# A minibinder for Nocardia ferredoxin

The target is a ferredoxin from Nocardia: MSEWELIVDREVCLGSGLCVGATKGVFELVDNRSRPTASQCSPDEAVMLAATSCPAGAIRIVEASVGRTIFPDEEG

The starting binder is: SLSEDERAALILRLAKSPTGPAARARRAAIERGVSPEVAETTRRFAIFHGKQNYKPGQDVDDIEISDELVDEHIRMAREVVERRRRRR

Predicted starting complex, target first:
């Protein structure tokens, strides 16, 4: 199955640390900003929770094989 | 202190509880007439508030969030939503 690419906009991130707490080793705080510990992961409900709970909305998830945005969802 | 597993479970519970501080803050924001984006962002700030104020053994549904704090979260949420719109 397709892997997920994790992208954090560090200029938007507020450093809340919710993503670090939710995901057990998927995100880390460096200089008070989140970043993924690896560029890709398997699809993971905890990663989706991290993205949907981020107050700043700093996390994007992209399907690595075709570059399709998984989150945020394009609703318009 | 909480283990990694307990912390992850706490955050999940805070985010999903229909009666916890996050859900209550979102509902209160909606009652104040804010946009759906602001209400959702207010909910997310309240998840963070709940994590910061959780006491081991406490029911997450008992974590307090005052009207004053909800108003502060709404103010912060408006700034975040506006910032995201400018970056689009």
């Amino acid at each position: 199955m397709s892997e997920w690419e994790l992208i954090v906009d560090r200029e938007v991130c507020l450093g809340s640390g919710l993503c670090v707490g939710a995901t057990k080793g998927v995100f880390e705080l460096v200089d008070n900003r989140s970043r993924p510990t690896a560029s890709q992961c398997s699809p993971d409900e905890a990663v989706m929770l991290a993205a949907t709970s981020c107050p700043a909305g700093a996390i994007r998830i992209v399907e690595a094989s075709v570059g399709r945005t998984i989150f945020p969802d394009e609703e318009g | 202190s909480l283990s990694e597993d307990e912390r992850a479970a706490l955050i999940l519970r805070l985010a999903k509880s229909p009666t916890g501080p996050a859900a209550r803050a979102r509902r209160a924001a909606i009652e104040r007439g804010v946009s759906p984006e602001v209400a959702e962002t207010t909910r997310r700030f309240a998840i963070f508030h709940g994590k910061q104020n959780y006491k081991p053994g406490q029911d997450v549904d008992d974590i307090e969030i005052s009207d004053e704090l909800v108003d502060e979260h709404i103010r912060m949420a408006r700034e975040v939503v506006e910032r995201r719109r400018r970056r689009r």

Nothing here was measured in a lab: every structure and outcome is a computer prediction.

## The binder's third and fourth helices

Would the binder bind better or worse after Phe45Ile + Val80Ile? Phe45, in helix 3, rests on the target's Leu14 and Pro55, and Val80, in helix 4, on its Ala56. Far worse, the prediction says, so the starting design remains the current lead. No reliable binding pose emerges. Either isoleucine may fit these target loops poorly.

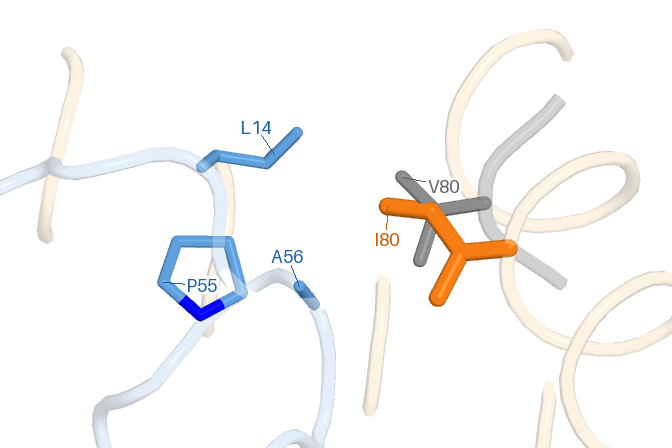
Val80Ile near the target's Leu14, Pro55 and Ala56, with the old side chain gray, the new one orange and target residues blue. Each close-up shows one of several predicted models, with close polar atoms joined by dashes; the description keeps to bonds found in a majority of the models.

Is Ile47Arg + Phe48Asn better, worse or the same? Both helix 3 residues touch the target's Leu18, with Ile47 also reaching Ser53 and Phe48 reaching Ser16. Predicted binding is much worse. The mutant finds no convincing placement, plausibly because charged and polar groups make poor partners for a leucine.

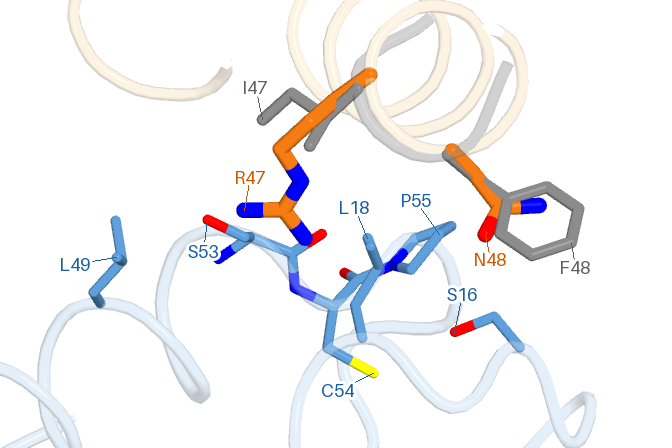
Ile47Arg + Phe48Asn laid onto the earlier design's pose, near the target's Ser16, Leu18 and Ser53.

How would affinity compare with Lys51Trp + Arg87His? Lys51, in helix 3, lies against the target's Leu18, while Arg87, in helix 4, forms salt bridges with its Asp9 and Glu11 and touches Val12. Predicted affinity is higher, and this becomes the current lead. Trp51 covers the target's Gly17, Leu18 and Gly21, and His87 hydrogen-bonds to both acids while keeping Val12. The binder's Arg83 gains a hydrogen bond to Val12's backbone, though Phe48 leaves Leu18. A broad ring should suit the flat surface that glycines offer, but either mutation could supply the gain.

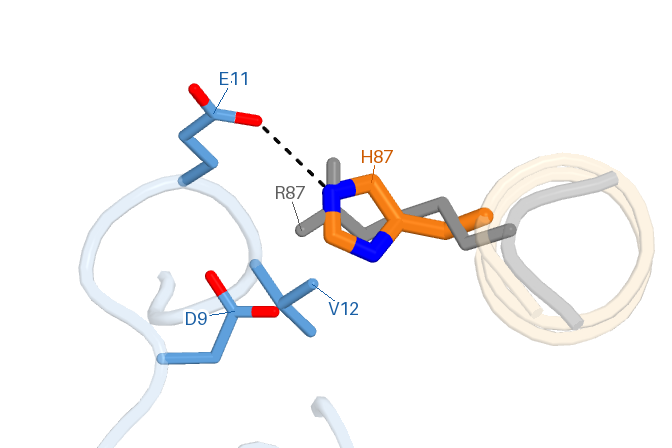
Arg87His beside the target's Asp9, Glu11 and Val12.

## Helix 1 and the target's Gly21 and Lys24

Following Arg7Lys + Ile11Met, how does binding compare? Arg7 touches the target's Gly21 and hydrogen-bonds to its backbone, and Ile11 sits on the target's Leu18, Gly21 and Ala22. The mutant is predicted to bind far worse, and its position on the target is uncertain. Flexible methionine may fill the space less well than isoleucine, though the lysine could also be responsible.

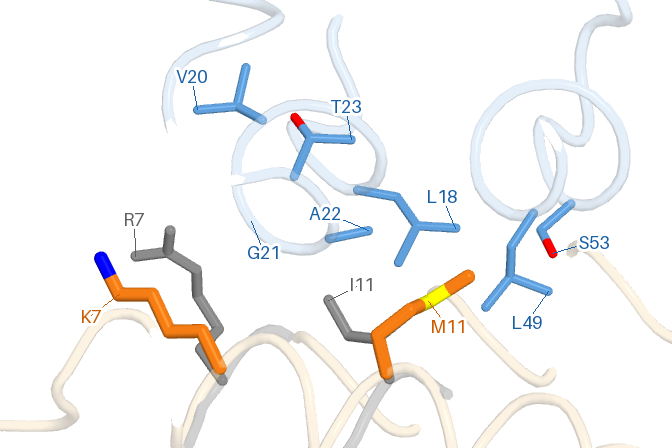
Arg7Lys + Ile11Met near the target's Leu18, Gly21 and Ala22.

Would Glu4Thr + Arg83Asn tighten or loosen the grip? Glu4 leans on the target's Lys24, and Arg83, in helix 4, bonds to the backbone of its Val12. The predicted grip loosens greatly. Thr4 still meets Lys24, but Asn83 only grazes Val12. The shorter reach at 83 or the lost negative charge near the lysine could explain it.

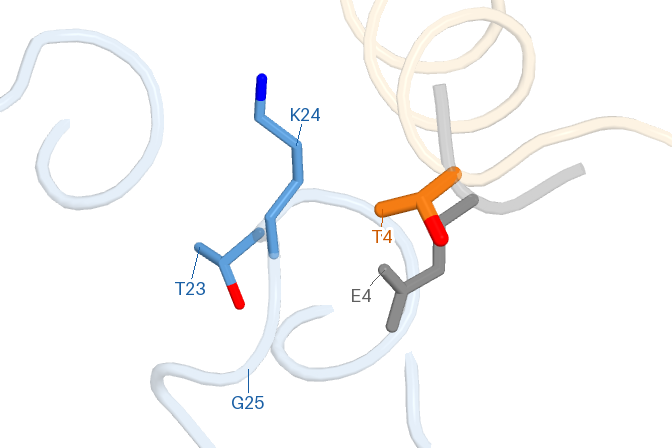
Glu4Thr beside the target's Thr23, Lys24 and Gly25.

Does Arg7Met make a better, worse or equivalent binder? Arg7 has both a contact and a backbone hydrogen bond with the target's Gly21. A better binder is predicted, and it becomes the current lead. Met7 keeps the contact without the bond, and the binder's Ile47 regains the target's Ser53. This lone mutation suggests that an uncharged, greasy chain suits the spot better than arginine does.

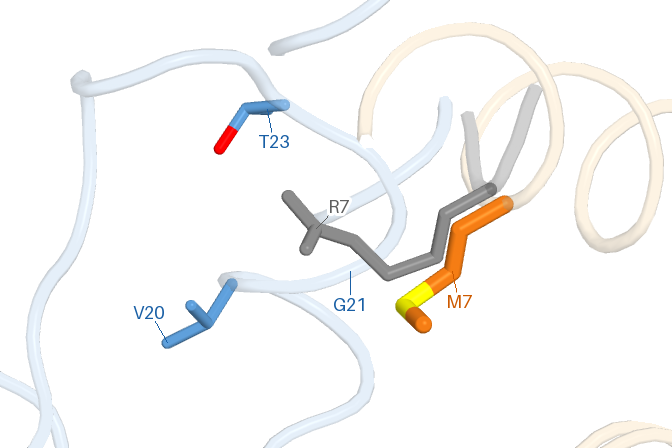
Arg7Met near the target's Val20, Gly21 and Thr23.

## Around the target's Pro55

Would binding be better or worse after Phe48Trp + Asp62Ala? Phe48 now touches only the target's Ser16, and Asp62, in a binder loop, has no lasting target contact. Better, by prediction, and both mutations enter the current lead. Trp48 spans the target's Ser16, Leu18 and Pro55, while Ala62 stays out of contact. The larger ring probably helps by burying more nonpolar surface, although it is not tested alone.

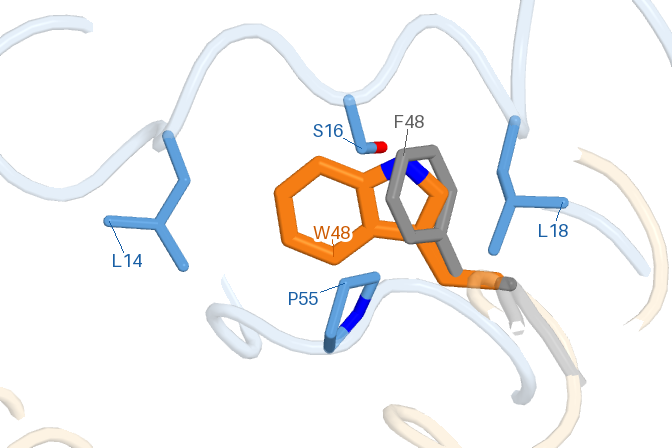
Phe48Trp among the target's Leu14, Ser16, Leu18 and Pro55.

Is Glu4Met + Thr41Pro better, worse or the same? Glu4 now just brushes the target's Gly21 and Lys24, as Thr41, in helix 3, does its Pro55. Computed binding is far worse. Met4 rests on Lys24, and Pro41 remains marginal. The binder's Trp48 gains a hydrogen bond to Ser16's backbone but loses Pro55, and its Arg84 lets go of the target's Ala56 and Gly57. Proline may distort the helix, though the lost charge at 4 could matter too.

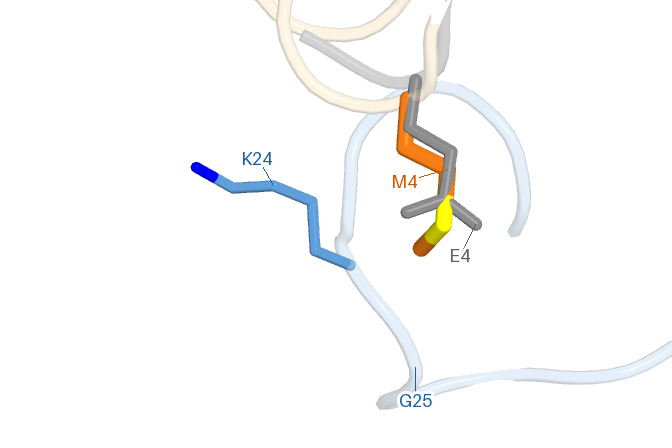
Glu4Met beside the target's Lys24 and Gly25.

How would affinity compare with Phe45Tyr + His87Phe? Phe45 lies on the target's Leu14 and Pro55, and His87 on its Glu11 and Val12. Expected affinity is lower. Tyr45 keeps both partners, but Phe87 holds none steadily, and the binder's Arg84 loses the target's Gly57. A wholly nonpolar ring may suit this acidic edge poorly, though tyrosine's part is unresolved.

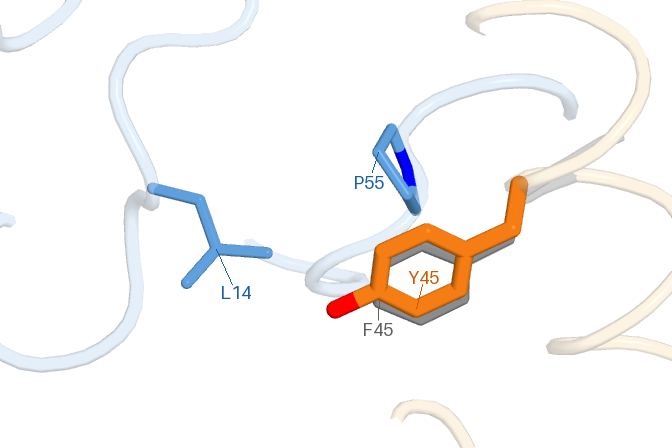
Phe45Tyr against the target's Leu14 and Pro55.

## Between the target's Leu18 and Ser53

Following Ala8Ser + Ile11Leu, how does binding compare? In helix 1, Ala8 touches the target's Ala22 and shares a backbone hydrogen bond with its Gly21, while Ile11 covers both and Leu18. Predicted binding falls sharply. Ser8 bonds to Ala22's backbone instead, and Leu11 sits on the target's Ala22 and Leu49. The binder's tryptophans gain contacts, but its Ile47 loses Leu18, Arg43 loses Thr52 and His87 loses Glu11. These small changes in shape seem to shift the whole fit.

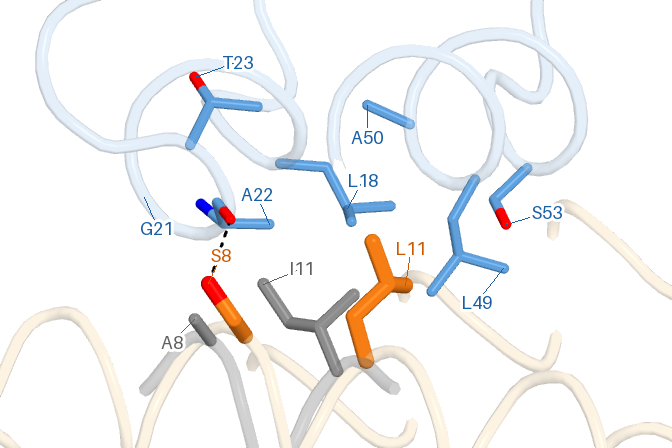
Ala8Ser + Ile11Leu near the target's Leu18, Gly21, Ala22 and Leu49.

Would Ile47Ala tighten or loosen the grip? Ile47 bridges the target's Leu18 and Ser53. It is predicted to loosen it greatly. Ala47 reaches neither reliably, and with nothing else mutated, the likely cause is a gap where the larger hydrophobic side chain sat.

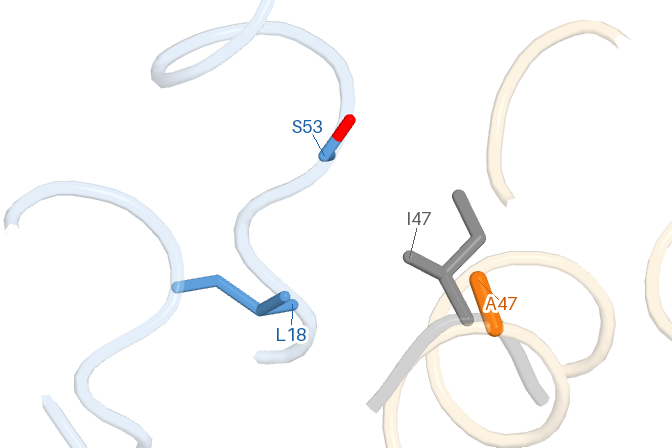
Ile47Ala beside the target's Leu18 and Ser53.

Does Glu4Asp + Ala15Met make a better, worse or equivalent binder? In helix 1, Glu4 skims the target's Gly21 and Lys24, and Ala15 its Leu49 and Ser53. A much worse binder is predicted. Asp4 changes little, while Met15 presses on the target's Leu49, Thr52 and Ser53. Despite some gains elsewhere, the binder's Ile47 loses both partners and Arg43 its bond to Thr52. Methionine may crowd them out, although every mutant replacing Glu4 has fared badly.

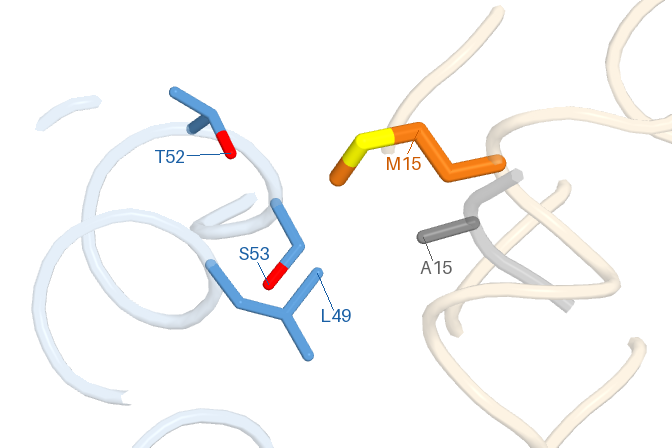
Ala15Met against the target's Leu49, Thr52 and Ser53.

Would binding be better or worse after Ile11Gln + His87Val? Ile11 contacts the target's Leu18, Gly21 and Ala22, and His87 its Glu11 and Val12. Far worse, according to the prediction, which settles on no dependable pose. A polar amide on that nonpolar patch may be costly, as may losing histidine beside an acid.

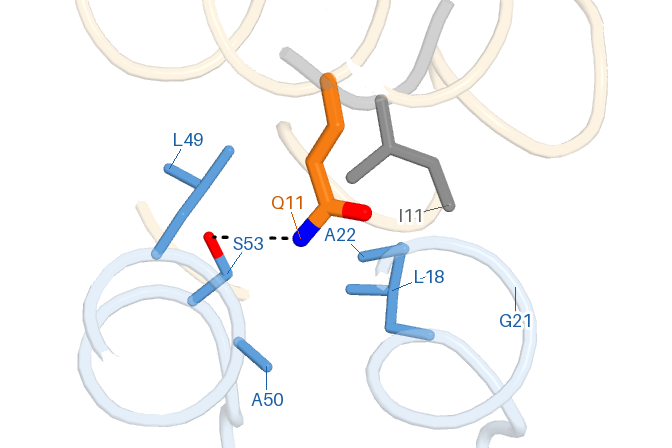
Ile11Gln near the target's Leu18, Gly21 and Ala22.

## The target's Leu14 and the interface rim

Is Phe45Val better, worse or the same? Phe45 covers the target's Leu14 and Pro55. Predicted binding is about the same, and the current lead stays. Val45 scarcely reaches Pro55, but the binder's Trp48 and Arg83 take up Leu14, perhaps compensating, even as Arg83 nears the target's like-charged Arg33. The ring appears dispensable here.

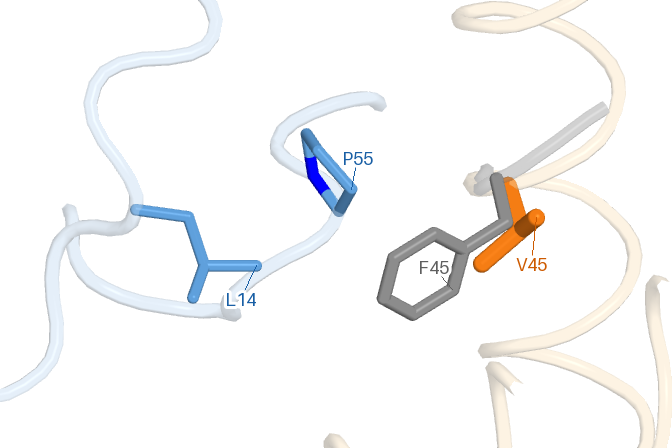
Phe45Val beside the target's Leu14 and Pro55.

How would affinity compare with Glu40Asp + Arg85Ala? Glu40, in helix 3, grazes the target's Thr52, and Arg85, in helix 4, has no stable partner on the target. Computed affinity is roughly unchanged, and neither mutation is kept. Neither new residue makes steady contact, though the binder's Arg44 adds a hydrogen bond to the backbone of the target's Ala51. Both positions probably contribute little.

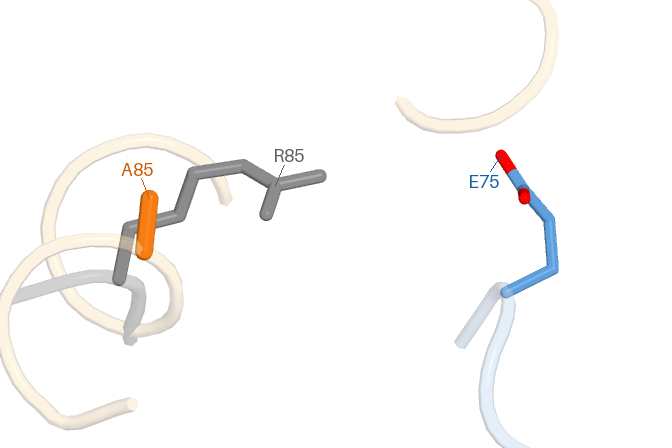
Arg85Ala with the target's Glu75.

Following Asp5Met + Arg88Lys, how does binding compare? Asp5, in helix 1, forms a salt bridge with the target's Lys24, and the terminal Arg88 sits near its like-charged Arg60. The mutant is predicted to bind worse. Met5 hardly meets Lys24, and Lys88 keeps no contact. Losing the salt bridge may outweigh any relief from repulsion.

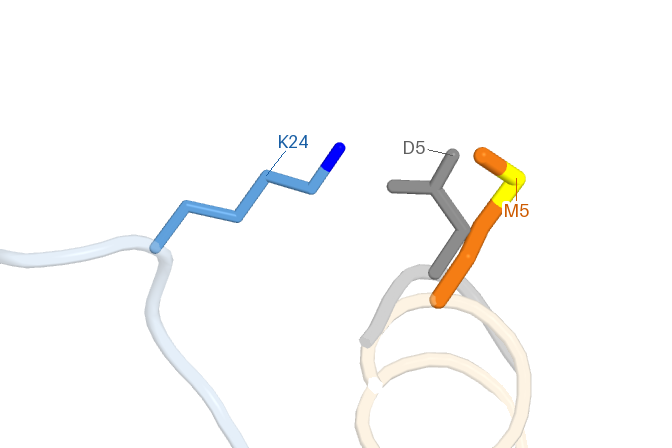
Asp5Met beside the target's Lys24.

## What this target wants

The best design carries Arg7Met + Phe48Trp + Lys51Trp + Asp62Ala + Arg87His and is predicted to bind far better than the start: SLSEDEMAALILRLAKSPTGPAARARRAAIERGVSPEVAETTRRFAIWHGWQNYKPGQDVDAIEISDELVDEHIRMAREVVERRRRHR

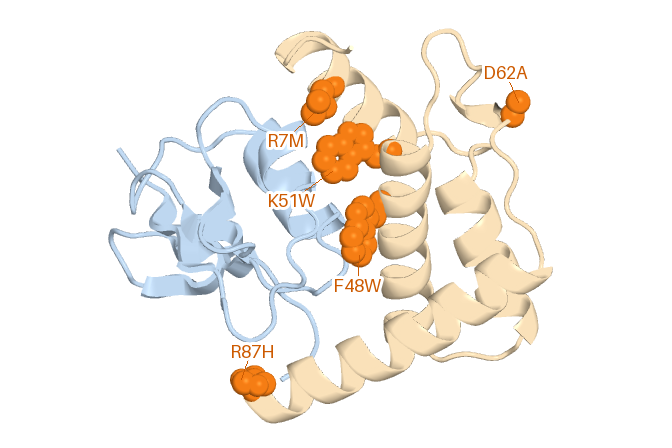
The final complex, with the target pale blue, the binder pale orange and side chains that differ from the start as orange spheres.

The predictions favor hydrophobic cover around the target's Leu18 and Gly21, supplied by the binder's Met7, Ile11, Ile47, Trp48 and Trp51. Mutations tested alone support methionine at 7 and more bulk than alanine at 47. The evidence for Ile11, the tryptophans and small residues at 8 and 15 comes from paired changes. Position 45 accepts either phenylalanine or valine.

Around that core, they favor polar partners: the binder's Asp5 for the target's Lys24, His87 beside Glu11, and arginines at 43, 44, 83 and 84 for the target's backbone, though of these arginines only Arg83 was varied.

They argue against shrinking Ile47 and, less directly, against polar side chains on the Leu18 patch, bulk at 15, proline in helix 3, and replacing Glu4 or Asp5.